A binder for this site on glutathione peroxidase has to fit a chemically mixed surface, built largely from loops, where aromatic rings lie among lysines, glutamines and backbone groups. Covering the rings must be reconciled with finding partners for the polar atoms. All structures here are computed, and the effect of each swap is inferred from a prediction rather than measured.

Target: MKQSIFIAAAFLLLSMVAAKKTSFYDFKMKTLEGKDFDFNSLKGKKVLLVNVASQCGYTPQYEELQKLSEQYKDKLVVIGFPSNSFFQEQKNSEEIATFCKKNYGVTFTMMEKIDVKGNGQHPLYKWLSTKDMNGWNDKSPAWNFNKYLVNEKGELIKYYGSGTKPLSKEITDQI

Starting 63-residue minibinder: MTEKERKLLTELSFIIKDIQPYLLKKEEYKNAPEDEKEDIKEDLKEQYKDIKDMIEEFLKKVQ

This is the structural model for those sequences.
Amino acid sequence: MKQSIFIAAAFLLLSMVAAKKTSFYDFKMKTLEGKDFDFNSLKGKKVLLVNVASQCGYTPQYEELQKLSEQYKDKLVVIGFPSNSFFQEQKNSEEIATFCKKNYGVTFTMMEKIDVKGNGQHPLYKWLSTKDMNGWNDKSPAWNFNKYLVNEKGELIKYYGSGTKPLSKEITDQI
Amino acid sequence: MTEKERKLLTELSFIIKDIQPYLLKKEEYKNAPEDEKEDIKEDLKEQYKDIKDMIEEFLKKVQ
């Protein structure tokens, strides 16, 4: 009886400890090309996450995102997330990939097309926009080209609206 | 048509397409629960400012 109480209490304590918040590094996705991508590989680098679309007035920001990725490749990983949440992305992953490569020379990581807002919101974007999960931020993407900065330890540290250009001082000072 | 003119026309077409998500967000605002309206209103303000800035910047290019 006393031994069973101690075992039950130890199990409850272990369960409480094991019920930790999801880490940024726990996420796994497929790239736009269908390759497995484990976020654990991002440890030690800053990550700029950007929801993107092919038919937006800010679609030319792909040019600066590519330059940013090249200039800071030792410190920063830029990741694009195609999304039709705002009705301005293409249906087909091959069309998205061809568009980005041909028009803007994109070589930074592009993930599979996801929802970034609403009931079908991808768990990663739920994490980015839920204060209790990430520590401070409740801001979901207002529309295309919203940006989130995660530090080298997997902590969300900045949110940027669509109008903040990738090569702006506001972003580059944080890299 | 020159390559510069084609690029400008493509840019303009994308700025025009930004109107649709803005109008859909306005409809979302009208139908939203009261406790969600302030967040949607902030999104509308951000989208409006961005579209306005794009148009102003575009007009400078065509001067």

The binder meets the target with two helices. Swaps are always in the binder, and each trial modifies the template, meaning the best design so far.

## Trial 1: Phe14→Leu

The Phe14→Leu variant is predicted to bind better than the starting template. In helix 1, Phe14 rests against the target's Gln55 and Cys56. Leucine keeps both, reaches Pro60 and gains a backbone-to-backbone hydrogen bond with Gly57. The smaller side chain probably lets the helix settle closer. Leu14 joins the template.

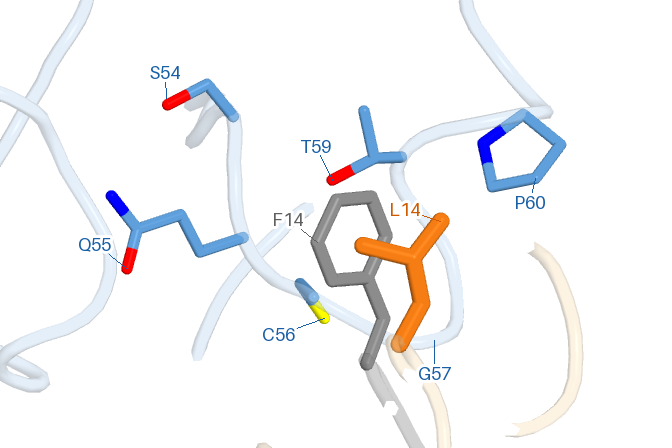
Phe14→Leu near target Gln55, Cys56, Gly57 and Pro60, with the old side chain gray, the new one orange and the target blue. Only one of the repeated predictions is pictured each time, with dashes for its possible hydrogen bonds; some don't hold up in repeat predictions, and the text doesn't count them.

## Trial 2: Leu14→Ile

Taken alone, Leu14→Ile is expected to weaken binding. Isoleucine touches only the target's Cys56, giving up Gln55, Pro60 and the Gly57 hydrogen bond. It is leucine's size but branches nearer the backbone, so shape seems to matter. Leu14 stays.

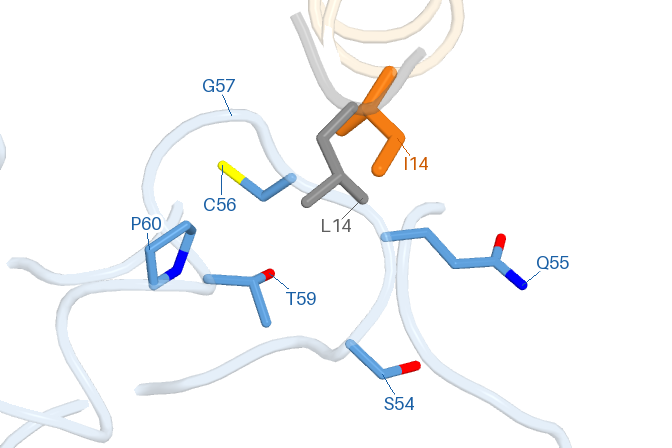
Leu14→Ile near target Gln55, Cys56, Gly57 and Pro60.

## Trial 3: Gln47→Ala

With Gln47→Ala, the binder ranks far below the template in predicted binding. Alanine still touches the target's Trp143 from helix 2, but binder Asp50 and Met54 both lose that ring. A longer side chain may be needed to seat the helix. Gln47 is retained.

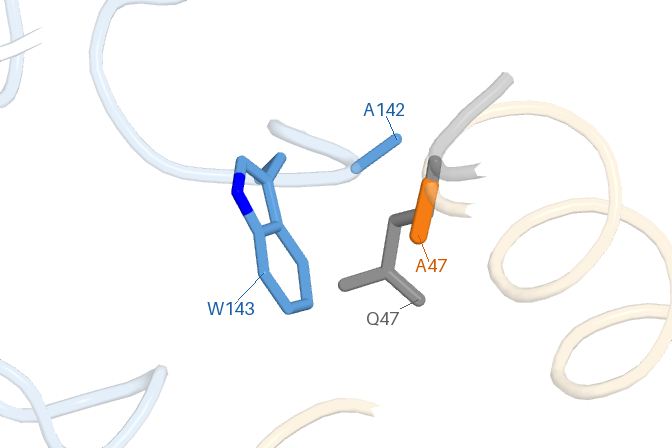
Gln47→Ala beside target Ala142 and Trp143.

## Trial 4: Asp18→Val

Binding of the Asp18→Val variant is predicted to be far worse. From helix 1, Asp18 hydrogen-bonds to the target's Gly57 backbone and Gln88 while touching Cys56 and Trp143. Valine's side chain cannot make such bonds, a plausible cause, though the variant has no reliable modelled placement to inspect. Asp18 stays.

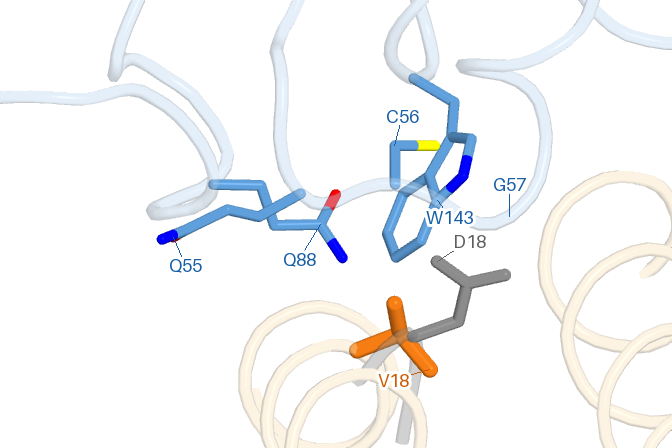
Asp18→Val among target Cys56, Gly57, Gln88 and Trp143.

## Trial 5: Asp18→Glu and Met54→Leu

Together, Asp18→Glu and Met54→Leu are expected to bind much less tightly than the template. Again the binder cannot be placed with confidence. Glutamate's extra carbon may misalign the hydrogen bonds at position 18, but helix 2's Met54, which covers target Gly57, Tyr58 and Trp143, changes too, so blame is uncertain. Neither swap is kept.

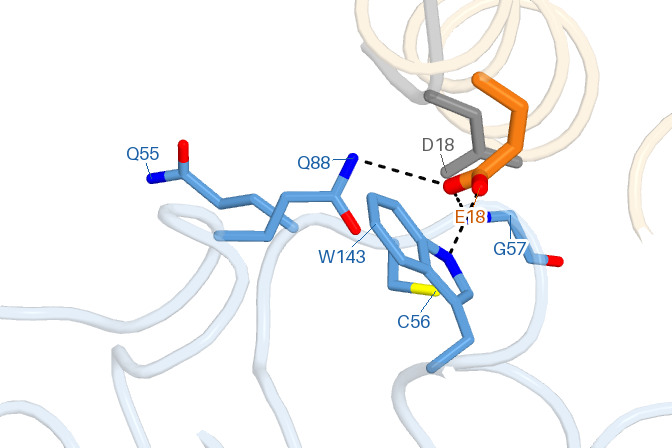
Asp18→Glu among target Cys56, Gly57, Gln88 and Trp143.

## Trial 6: Lys25→Tyr and Asp50→His

With Lys25→Tyr and Asp50→His, predicted binding falls far below the template's. Tyrosine removes a positive charge near the target's Lys117 but only grazes that residue. Histidine keeps Asp50's hydrogen bond to target Tyr58 and adds contact with Ser162, yet loses the bond to Trp143. Binder Met54 also leaves that ring. Either swap could be responsible, and both are dropped.

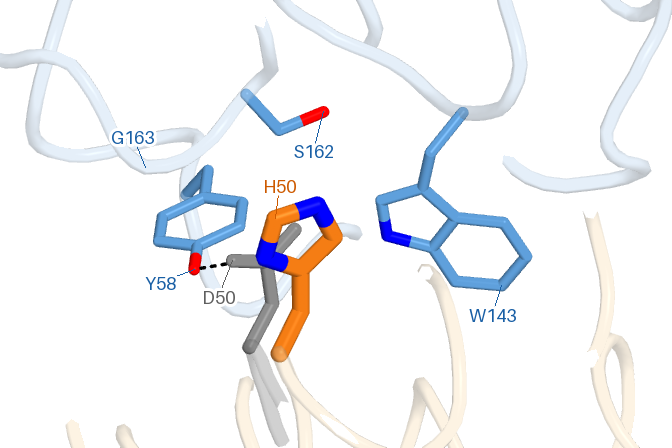
Asp50→His beside target Tyr58, Trp143 and Ser162.

## Trial 7: Lys17→Tyr

The Lys17→Tyr variant is predicted to bind worse than the template. Helix 1 keeps its backbone hydrogen bond to target Gln88, and the new ring leans on Gln55. Binder Asp50, however, loses its hydrogen bond to target Trp143. These contacts do not clearly explain the decline. Lys17 remains.

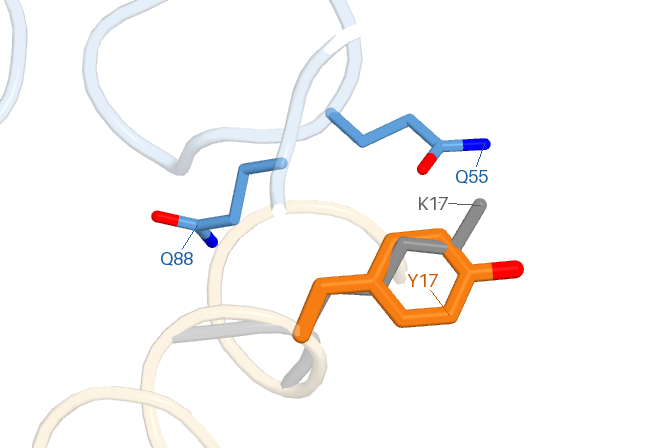
Lys17→Tyr beside target Gln55 and Gln88.

## Trial 8: Leu14→Ser

By itself, Leu14→Ser is expected to loosen binding. Serine merely brushes the target's loop around Cys56, without leucine's Pro60 contact or Gly57 hydrogen bond. It is probably too small and polar to fill the space. The template is unchanged.

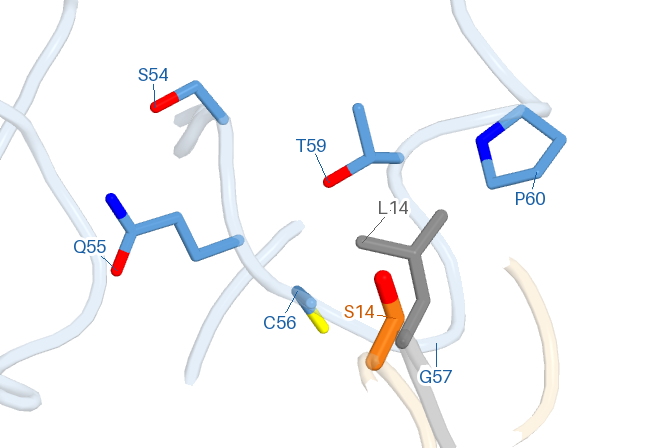
Leu14→Ser near target Gln55, Cys56, Gly57 and Pro60.

## Trial 9: Glu28→Val and Met54→Leu

With Glu28→Val and Met54→Leu, the binder ranks above the template in predicted binding. Neither residue at position 28 of helix 1 touches the target steadily, and Leu54 covers the same Gly57, Tyr58 and Trp143 as methionine.

The gains lie elsewhere. Binder Ile51 reaches target Trp143, Asp39 forms a salt bridge with target Lys117, and Lys25 trades its closeness to that like charge for a hydrogen bond to the target's Ala142 backbone. Binder Asp50 loses its Trp143 hydrogen bond. The credit cannot be divided, and both swaps enter the template. Since Leu54 is tolerated here, Glu18 becomes the likelier culprit in trial 5.

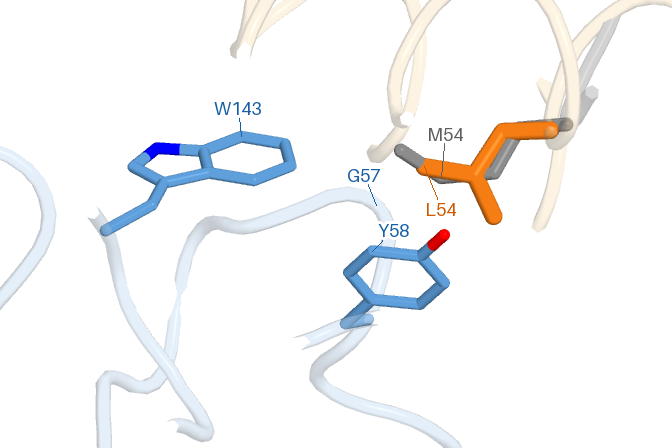
Met54→Leu against target Gly57, Tyr58 and Trp143.

## Trial 10: Leu14→Phe

The Leu14→Phe reversion is predicted to bind worse than the new template. The ring touches target Gln55 and Cys56 but forfeits Pro60 and the Gly57 hydrogen bond. This mirrors trial 1 and again suggests excess bulk. Leu14 stays.

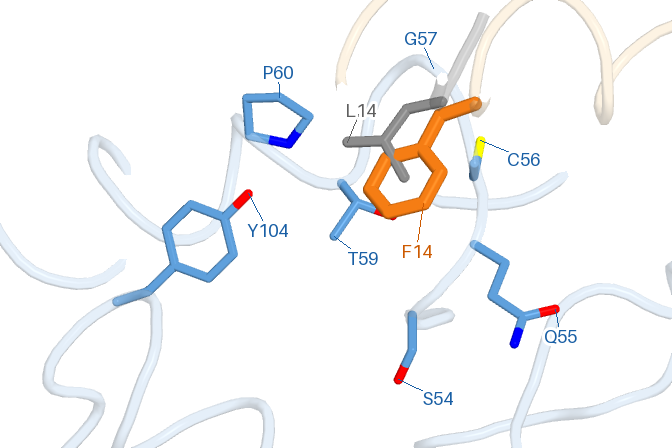
Leu14→Phe near target Gln55, Cys56, Gly57 and Pro60.

## Trial 11: Asp43→Ala

Taken alone, Asp43→Ala is expected to weaken binding greatly. From helix 2, Asp43 forms salt bridges with target Lys117 and Lys139 and rests on Ala142. Alanine only skims Ala142, and binder Asp39 loses its bridge as well. The lysines appear to need an acidic partner here, and Asp43 is retained.

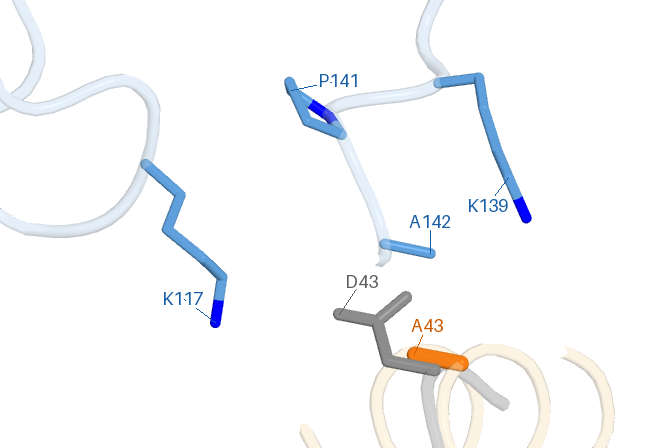
Asp43→Ala near target Lys117, Lys139 and Ala142.

## Trial 12: Leu12→Gly and Ser13→Asn

With Leu12→Gly and Ser13→Asn, the binder ranks about level with the template in predicted binding. Neither helix 1 position has lasting contact with the target before or after, which probably explains the tolerance. The swaps are not adopted.

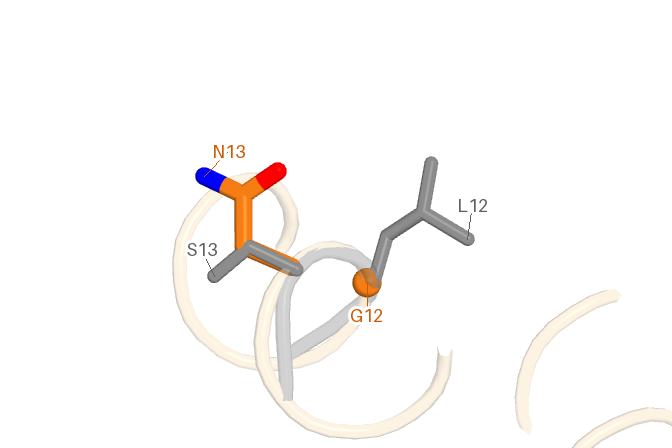
Leu12→Gly and Ser13→Asn, with no target residue close enough to draw.

## Trial 13: Pro21→Phe and Gln47→Ile

The variant with Pro21→Phe and Gln47→Ile is predicted to bind about as well as the template. In helix 1, Phe21 exchanges proline's contact with target Gln88 for Phe86, Phe87 and Trp143, while Ile47 stays on Trp143. However, binder Leu14 and Lys17 lose their backbone hydrogen bonds to the target. Gains and losses may cancel, and neither swap is kept.

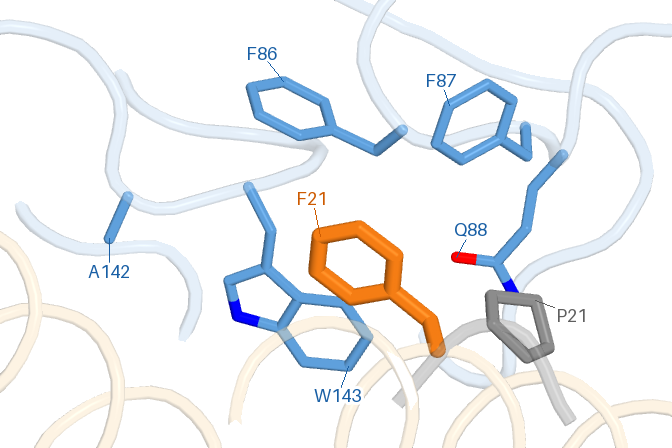
Pro21→Phe among target Phe86, Phe87, Gln88 and Trp143.

## Trial 14: Leu14→Pro

On its own, Leu14→Pro is expected to bind far less tightly. Proline touches only target Cys56, the Gly57 hydrogen bond disappears, and binder Lys17 lets go of target Gln55 and Gln88. Lacking a backbone NH, proline may also distort the helix. Leu14 remains.

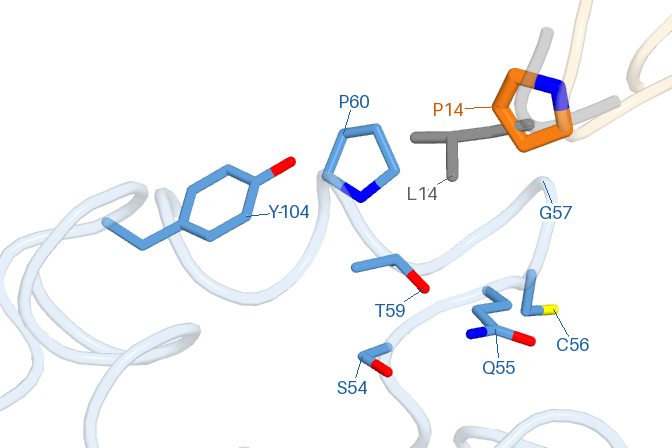
Leu14→Pro near target Gln55, Cys56, Gly57 and Pro60.

## Trial 15: Lys25→Tyr

With Lys25→Tyr, predicted binding rises above the template's. Tyrosine gives up lysine's hydrogen bond to the target's Ala142 backbone and lies against Phe86 and Phe87. Binder Pro21 and Val28 also reach Phe87. Covering these rings apparently outweighs the losses, which include binder Asp43's bridge to target Lys139. Tyr25 joins the template. The result casts suspicion on His50 in trial 6, although that template differed.

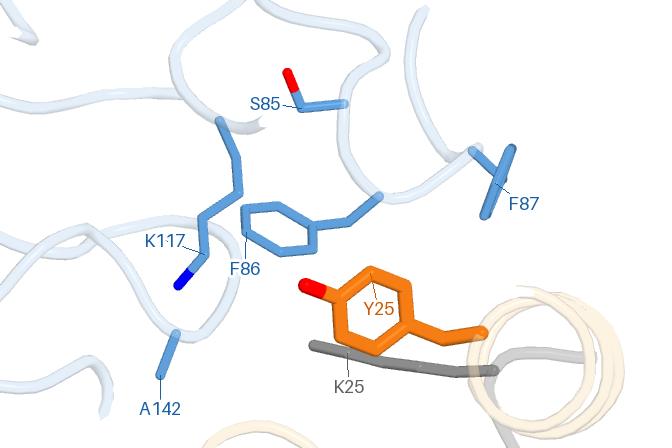
Lys25→Tyr near target Phe86, Phe87, Lys117 and Ala142.

## Trial 16: Leu14→Val

The Leu14→Val variant is predicted to bind worse than the template. Valine scarcely reaches target Cys56 and Gly57, and leucine's contacts with Gln55 and Pro60 vanish along with the backbone hydrogen bond. It seems too short and, like isoleucine, branched too early. Leu14 stays.

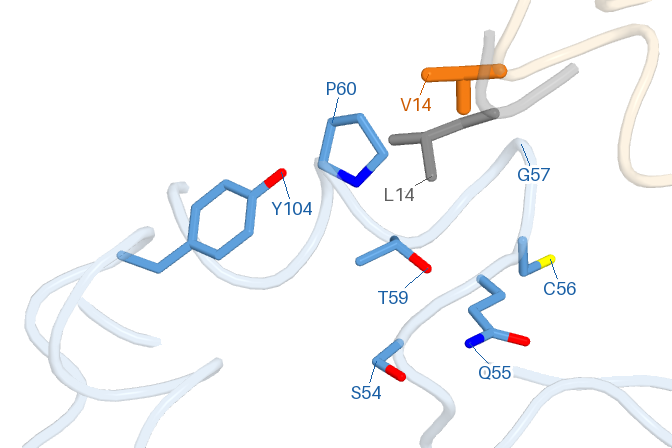
Leu14→Val near target Gln55, Cys56, Gly57 and Pro60.

## Trial 17: Asp43→Gln and Leu54→Phe

Together, Asp43→Gln and Leu54→Phe are expected to weaken binding greatly. Neutral Gln43 abandons the target's Lys117 and Ala142 for Phe86, while Phe54 keeps Gly57 and Tyr58 but loses Trp143. The lost salt bridge echoes trial 11, though the larger ring may also contribute. Both swaps are discarded.

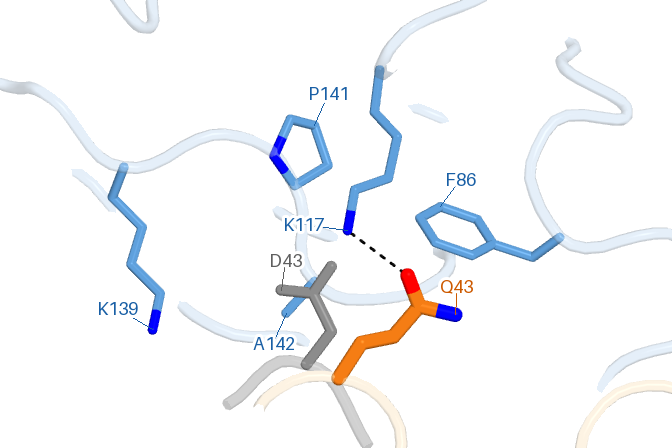
Asp43→Gln near target Phe86, Lys117, Lys139 and Ala142.

## The resulting design

The best design comes from trial 15 and carries Phe14→Leu, Lys25→Tyr, Glu28→Val and Met54→Leu. It is predicted to bind far better than the starting design, with a confidently modelled interface.

Final sequence: MTEKERKLLTELSLIIKDIQPYLLYKEVYKNAPEDEKEDIKEDLKEQYKDIKDLIEEFLKKVQ

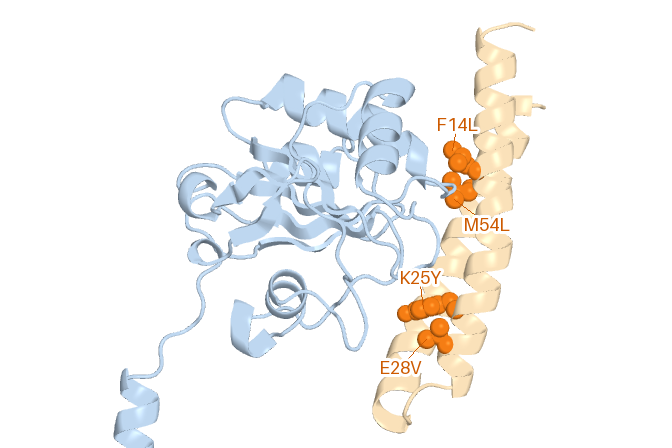
The final complex, with the target pale blue, the binder pale orange and side chains that differ from the start as orange spheres.

## What the target wants

On helix 1, the predictions favor leucine at position 14, where it reaches the target's Pro60 and allows a backbone hydrogen bond to Gly57. They favor aspartate at 18, bonded to target Gly57 and Gln88, and tyrosine at 25, covering target Phe86 and Phe87 with support from binder Pro21, Leu24 and Val28.

On helix 2, they favor an acid at 43, which joins binder Asp39 and Glu46 in pairing with target Lys117 and Lys139. Binder Gln47, Asp50, Ile51 and Leu54 gather around target Trp143. Position 47 seems to need more bulk than alanine, and 54 suits a nonpolar chain such as leucine or methionine.

The predictions argue against aromatic, small, β-branched or proline residues at 14, tyrosine at 17, valine at 18, and alanine at 43 or 47. Glu18, Gln43, His50 and Phe54 also look best avoided, though each is tested only alongside another swap.